A minibinder for a pentapeptide repeat-containing protein from Acidihalobacter

Target sequence: MTTTSGTDSEQEDPCELLGQHRIEEFNAYRAAGKPCRVAGKDLHAMDLRKVDVGGVDFSDCRLDRANLCGLDMRSCVLEGATLRDALIERTYFPEGLDAAEIELSLNYGTRLRMRR

Starting binder sequence: GRIAVFINPSEAASGPVSREDLARIERFAREAAERRGPVPIVAYIGSDDVPAVVLIFRADRDPSLTPERLKQLLADQLAARGLSERFDVVIREN

Backbone model:
């Protein structure tokens, strides 16, 4: 295998599609039932409302100022993610999160902790 | 800052929270968003079947909006809608 550049190549990394704002392609990958780990990505200020987030691992992601409104994130992993000033109207969060953790992260950007 | 308030199933309730009960709480939250006064951001935490409803209020524009006042206001509104036997207003870990 000769080259896989840092741009759009013959092999697309699904974890990179979302960080490149290629939402429709990310969703097409998700609809095929493929696992997706976007952990550690900087997704701040992104509008994620049209993203297929079910089961996505957002561990350690920066979601500050991201628009998460209406998303069902109950099957997501959010350990270590930050939400400073995120938009979360009608967002469904995973059972292991405490509302106090969400409140602190919204206010101060603290890293979320999920109960194990 | 922001104040998060939970609408939890009451421990005194004589049965599990139904989907119909949850729909009434969601309608309550949407109606509050359409009225004058503090407008909550509505979010949900929990399992697929019976999520907890979290109301998040921006208190930075209204110094009279304290956690205690919000708890009382929401408890009164639940009682007015016949929901106080099924749900409690809880403020966790402020």
């Amino acid at each position: 295998m000769t080259t896989t550049s840092g741009t759009d190549s013959e092999q697309e990394d699904p974890c990179e599609l979302l960080g490149q704002h290629r939402i429709e392609e990310f969703n097409a990958y998700r609809a095929a039932g493929k696992p997706c780990r976007v952990a550690g990505k900087d997704l701040h200020a992104m509008d994620l409302r049209k993203v297929d987030v079910g089961g996505v691992d957002f561990s350690d992601c920066r979601l500050d100022r991201a628009n998460l409104c209406g998303l069902d994130m109950r099957s997501c992993v959010l350990e270590g993610a930050t939400l400073r000033d995120a938009l979360i109207e009608r967002t469904y969060f995973p059972e292991g999160l405490d509302a106090a953790e969400i409140e602190l992260s919204l206010n101060y950007g603290t890293r979320l902790r999920m109960r194990r | 800052g922001r104040i998060a308030v939970f609408i939890n199933p009451s421990e005194a309730a004589s049965g599990p929270v139904s989907r119909e009960d949850l729909a009434r709480i969601e309608r309550f939250a949407r109606e509050a968003a359409e009225r004058r006064g503090p407008v909550p951001i509505v979010a949900y935490i929990g399992s697929d079947d019976v999520p907890a409803v979290v109301l998040i209020f921006r208190a930075d524009r209204d110094p009279s909006l304290t956690p205690e006042r919000l708890k009382q206001l929401l408890a009164d509104q639940l009682a007015a809608r016949g929901l106080s036997e099924r749900f409690d207003v809880v403020i966790r870990e402020n």

All structures and outcomes here were computed, and none was checked by experiment.

The first step made R2→K + Y44→W in the binder's first and second strands. The starting design had no reliable pose, so neither old residue had identifiable partners. The pair was predicted to be harmful and was dropped. The variant also lacked a credible placement, leaving no contacts to explain the result.

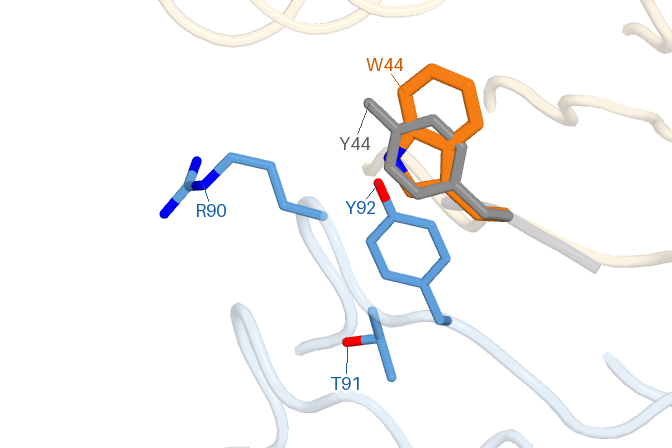
Y44→W near target R90, T91 and Y92, with the old side chain gray, the new one orange and target residues blue. The close-ups each come from a single predicted structure, whose polar contacts are dashed; the text follows the consensus of the predictions, so the two can differ.

Next came P51→S in the third strand of the still unplaced starting design. This was expected to enhance affinity greatly, and it became the best design so far. The binder now had a defined pose, with S51 hydrogen bonded to target E95. Serine offers a hydroxyl and a backbone NH that proline lacks, so it may have both engaged the glutamate and let the strand form more regularly.

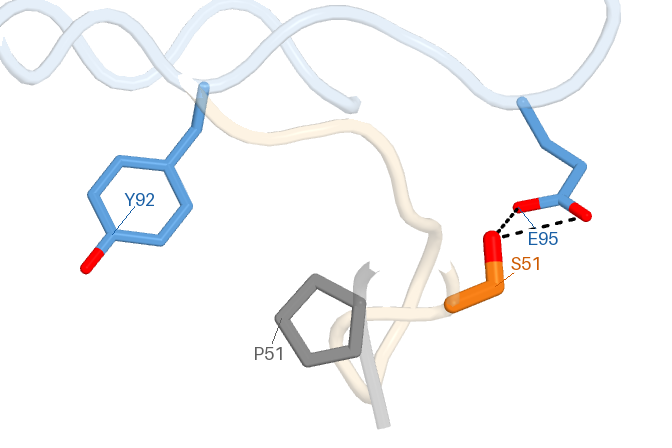
P51→S with target Y92 and E95.

F6→V + V54→I altered the first and third strands. Binder F6 had rested against target D98, A99 and I102, while V54 had no consistent partner. The prediction was that this would be helpful, and both substitutions were kept. V6 touched only A99, I54 reached the target's A99 and I102, and binder I45 gained packing against E95 and A99. Redistributing the bulk probably let the sheet sit closer to the target helix, though neither substitution can be credited alone.

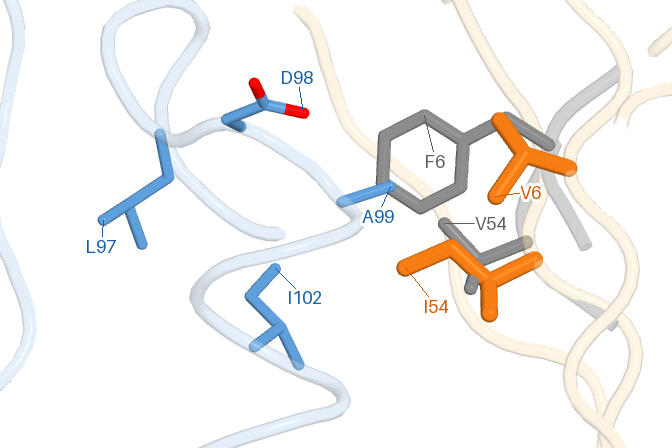
F6→V + V54→I with target L97, D98, A99 and I102.

A4→N replaced a first-strand alanine that lay against target E103. Affinity was expected to fall sharply, so the alanine stayed. The asparagine hydrogen bonded to target E103 and N107, and binder V6 picked up E103, but I45 lost target E95 and binder R92 lost target A100. The larger side chain seems to have shifted the binder, at a cost its hydrogen bonds could not repay.

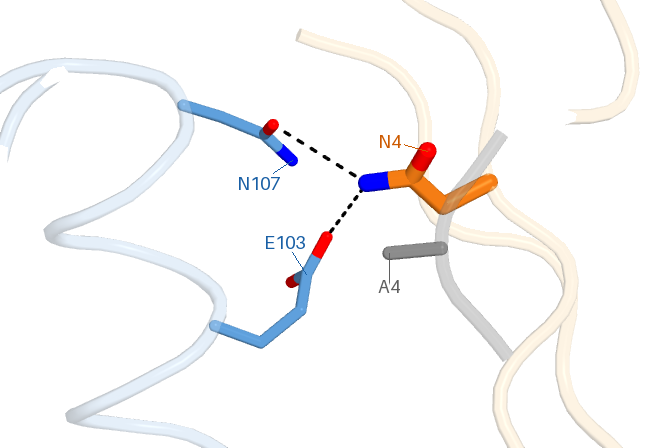
A4→N with target E103 and N107, the old binder laid onto the new pose.

I45→Y + G46→K changed neighbors in the second strand. I45 had packed against target E95, A99 and I102, and G46 had paired backbone to backbone with target F93 and E95. Predicted to be very harmful, the pair was discarded. No dependable pose remained. An aromatic ring may not fit the isoleucine's space, or a lysine may crowd the close pairing that glycine allowed.

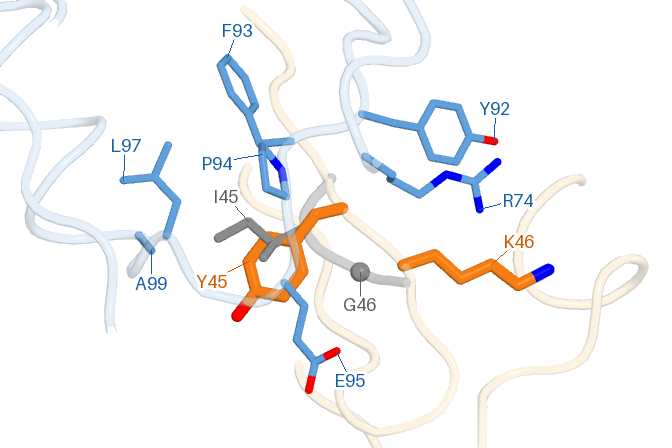
I45→Y + G46→K with target residues including F93, P94, E95 and A99.

The next step combined P16→S + R27→A + P38→L + R69→S, with positions 16 and 38 in binder loops and 27 and 69 in its helices. None of the old residues touched the target consistently. The set was expected to enhance affinity and was carried forward. The new residues stayed off the interface too, but binder R30 gained a salt bridge to target E89, while also approaching the like-charged R90. An indirect effect on the fold or on the first helix is plausible, although the contacts do not reveal which substitution mattered.

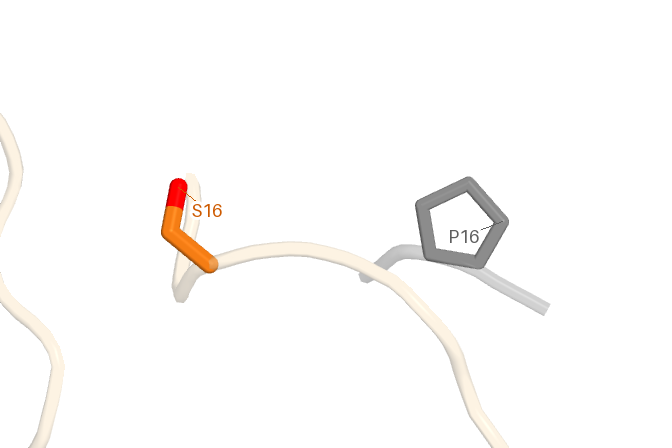
P16→S, with the old binder laid onto the new pose and no target residue close enough to be drawn.

In A4→H + S47→Y, the first-strand alanine had packed against target E103 and bonded to it through the backbone, while the loop serine had a backbone hydrogen bond to target R74. A large reduction in affinity was expected, and neither substitution was kept. The binder could no longer be placed with confidence. Histidine, like asparagine, may be too large for position 4, but the tyrosine could also have been responsible.

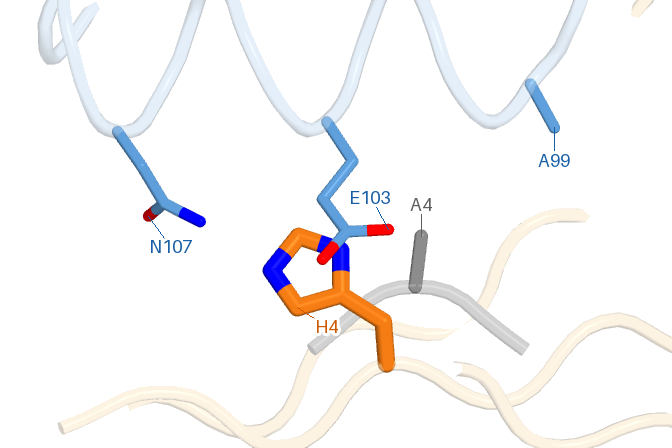
A4→H with target A99, E103 and N107.

I45→N + V50→M exchanged the isoleucine lying against target E95, A99 and I102 and a loop valine lying against target Y92. This was predicted to be harmful and was set aside. N45 instead touched target F93 and hydrogen bonded to the backbone of L97, while M50 had no regular partner. Binder D48 gained a salt bridge to target R74, but the bonds from G46 and S51 to target E95, and from S47 to R74, disappeared. Losing the nonpolar packing probably loosened this end of the interface.

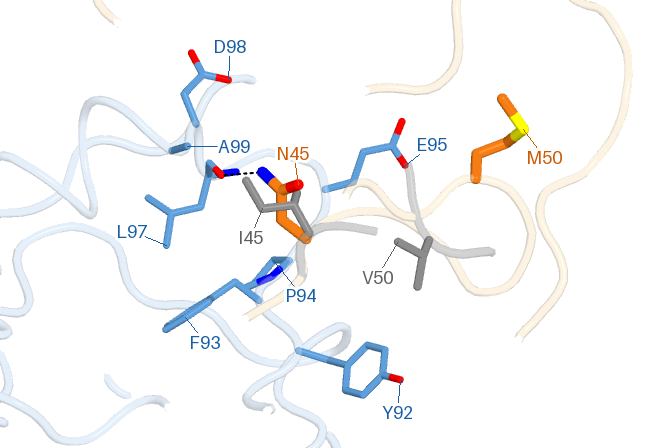
I45→N + V50→M with target residues including Y92, F93, E95, L97 and A99.

V50→Q + I56→L again replaced the valine on target Y92, along with a third-strand isoleucine on target I88. The pair was expected to reduce affinity, and the best design so far stood. Q50 made no lasting contact, and L56 lay against target E103 instead of I88. Binder L22 picked up Y92, but R19 came near the like-charged target R74, R2 lost its salt bridge to target D85, and A4 lost its backbone bond to E103. Both sites may prefer a beta-branched side chain, though their effects were not separated.

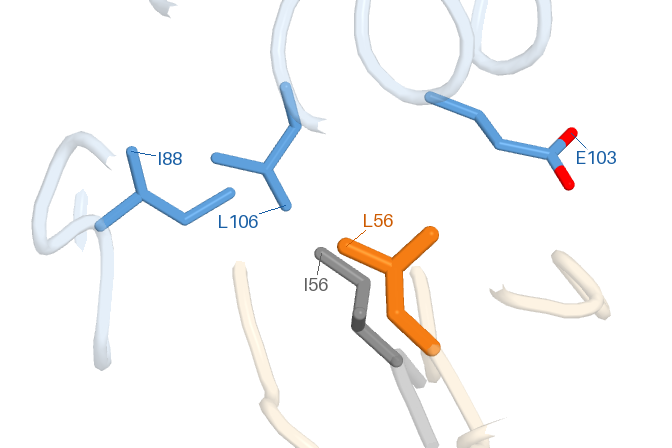
I56→L with target I88, E103 and L106.

E26→K + I45→D changed charges in the first helix and second strand. Binder E26 had formed a salt bridge with target R90 while sitting near E89, and I45 had its usual contacts with E95, A99 and I102. The predicted effect was severely harmful, and the pair was rejected. The model gave no trustworthy pose. Lysine would turn the attraction to R90 into repulsion, and aspartate would put a negative charge in a largely nonpolar site beside target E95; either could have been enough.

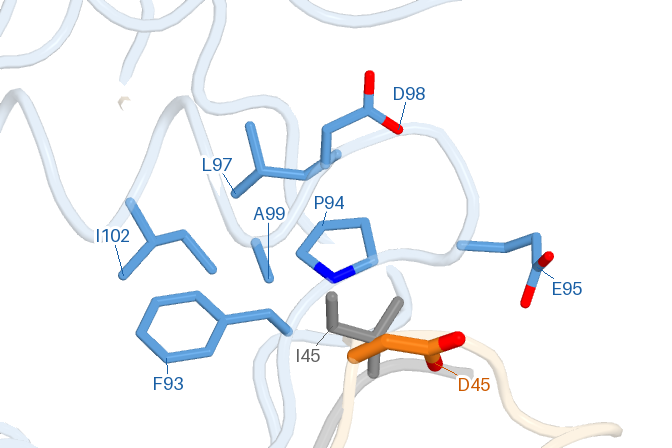
I45→D with target residues including F93, E95, A99 and I102, the variant laid onto the earlier design's pose.

D49→T replaced a loop residue that only grazed target R74. It was predicted to be harmless, but offered no gain and was not adopted. Threonine brushed R74 just as lightly. Binder I56 gained target L106, while A4 lost its backbone bond to E103 and I45 lost I102. The aspartate's charge apparently contributed little at this edge.

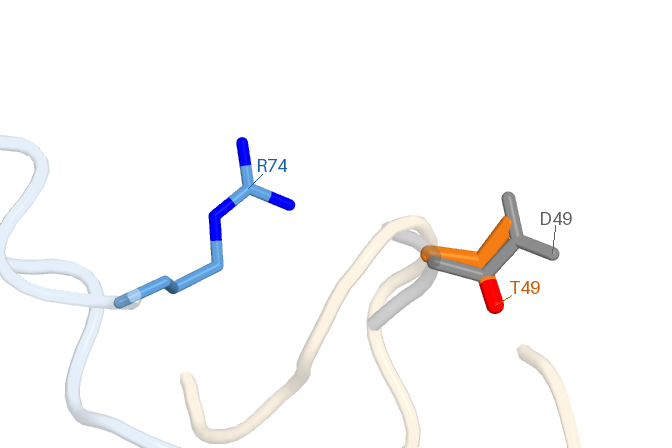
D49→T with target R74.

R2→I + V6→A both fell in the first strand. R2 had made a salt bridge to target D85, packed against L106 and bonded through the backbone to N107, whereas V6 by now scarcely reached target A99. The pair was expected to reduce affinity greatly and was left behind. No convincing pose survived. The arginine had more contacts to lose and is the likelier cause, although shrinking V6 might have weakened the binder's own sheet.

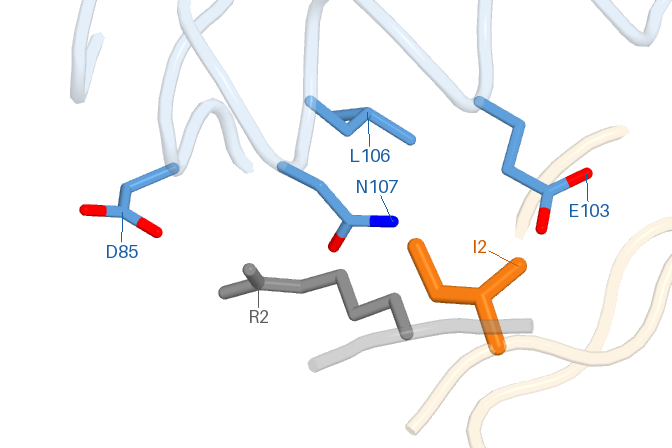
R2→I with target D85, E103, L106 and N107.

I56→R, made alone, replaced the isoleucine resting on target I88. It was predicted to be strongly harmful, so isoleucine remained. The arginine packed against target E103 and L106, with a salt bridge to E103 and a hydrogen bond to N107. However, binder R2 lost its packing on L106 and its backbone bond to N107, A4 lost its backbone bond to E103, and R19 approached the positive target R74. Like leucine, arginine left I88 for E103, and it probably disturbed the first strand's hold on the target helix.

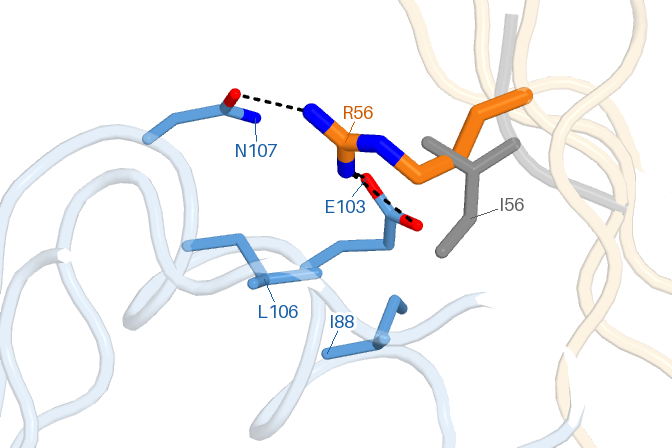
I56→R with target I88, E103, L106 and N107.

Another step made V6→E + D21→N + Y44→F + I54→A. Binder V6 had skimmed target A99, D21 in the first helix had no stable partner, and I54 had packed on A99. Y44 had lain against target R90 and Y92 and paired through its backbone with T91 and F93. Together the substitutions were expected to reduce affinity, and none was retained. F44 preserved the tyrosine's contacts, A54 still touched A99, and N21 remained off the interface. E6 packed on A99 and bonded to its backbone but sat near the negative target D98. Among other shifts, binder I41 lost target E89, I45 lost E95, and A4 lost its backbone bond to E103. Repulsion at position 6 and thinner packing at 54 are both plausible causes.

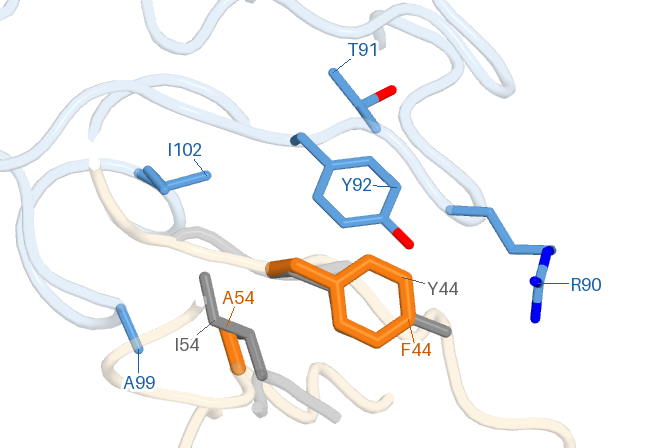
Y44→F + I54→A with target R90, T91, Y92, A99 and I102.

I54→L swapped the residue on target A99 for its isomer. Affinity was expected to stay about the same, and the best design so far was unchanged. L54 touched target I102 instead, while binder I56 moved from target I88 to L106. One set of nonpolar contacts seems to have stood in for another.

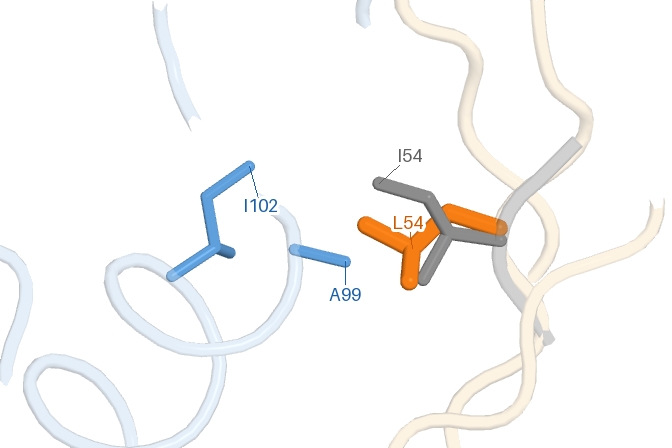
I54→L with target A99 and I102.

R2→E + S47→P replaced the arginine that engaged target D85, L106 and N107 and the serine with a backbone bond to R74. This was predicted to do great harm and was not kept. The binder lost any well-defined placement. Glutamate would be expected to repel D85, and proline restricts the loop and removes a backbone NH, so both are suspects.

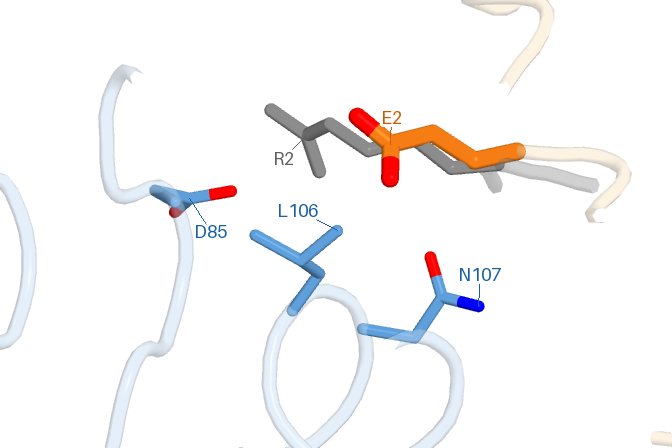
R2→E with target D85, L106 and N107, the variant laid onto the earlier design's pose.

Y44→A removed the ring that lay against target R90 and Y92, at a position paired through the backbone with T91 and F93. The expected loss of affinity was large, and tyrosine was retained. No reliable pose was found. Alanine can make the same backbone bonds, so the ring's packing, and perhaps its support of the strand, appears necessary to hold the pairing in place.

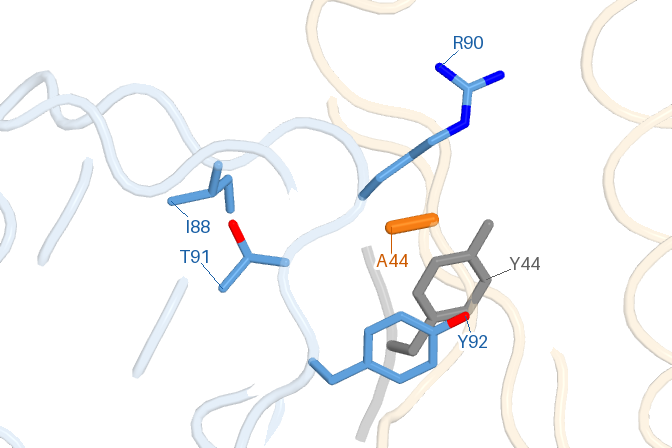
Y44→A with target I88, R90, T91 and Y92, the variant laid onto the earlier design's pose.

The best design overall carried P51→S, F6→V + V54→I, and P16→S + R27→A + P38→L + R69→S. It had a confidently modelled interface and was predicted to bind far better than the start.

Final binder sequence: GRIAVVINPSEAASGSVSREDLARIEAFAREAAERRGLVPIVAYIGSDDVSAVILIFRADRDPSLTPESLKQLLADQLAARGLSERFDVVIREN

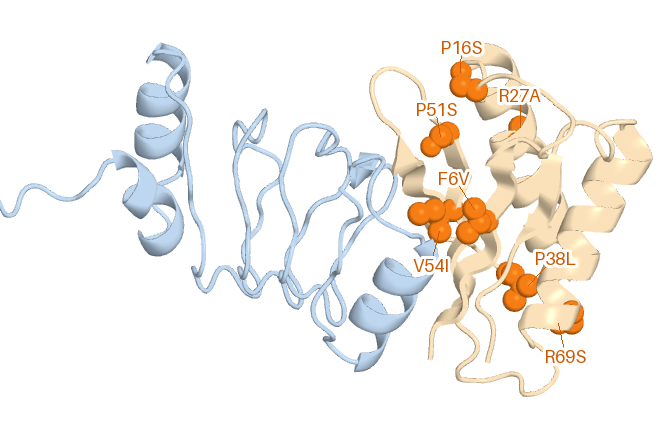
The whole final complex, with the target pale blue, the binder pale orange and side chains that differ from the start as orange spheres.

The predictions favor a binder whose second strand, from V42 to G46, pairs with the target backbone between E89 and E95. They favor an aromatic ring at binder position 44 against target R90 and Y92, and serine rather than proline at 51, beside target E95. The nonpolar surface formed by target I88, A99 and I102 suits aliphatic side chains: isoleucine at binder positions 41, 45 and 56, and isoleucine or leucine at 54. Position 4 is best kept small against target E103. Evidence from combined substitutions also supports keeping glycine at 46, serine at 47 and valine at 50.

Around this core, the modelled interface pairs binder R2 with target D85, E26 with R90, R30 with E89, and R92 with E103, though none of these salt bridges was tested alone. The predictions argue against polar or bulky residues at 45, charge reversal at 2 or 26, and larger polar side chains at 4 or 56, whose new bonds came at the expense of contacts already in place.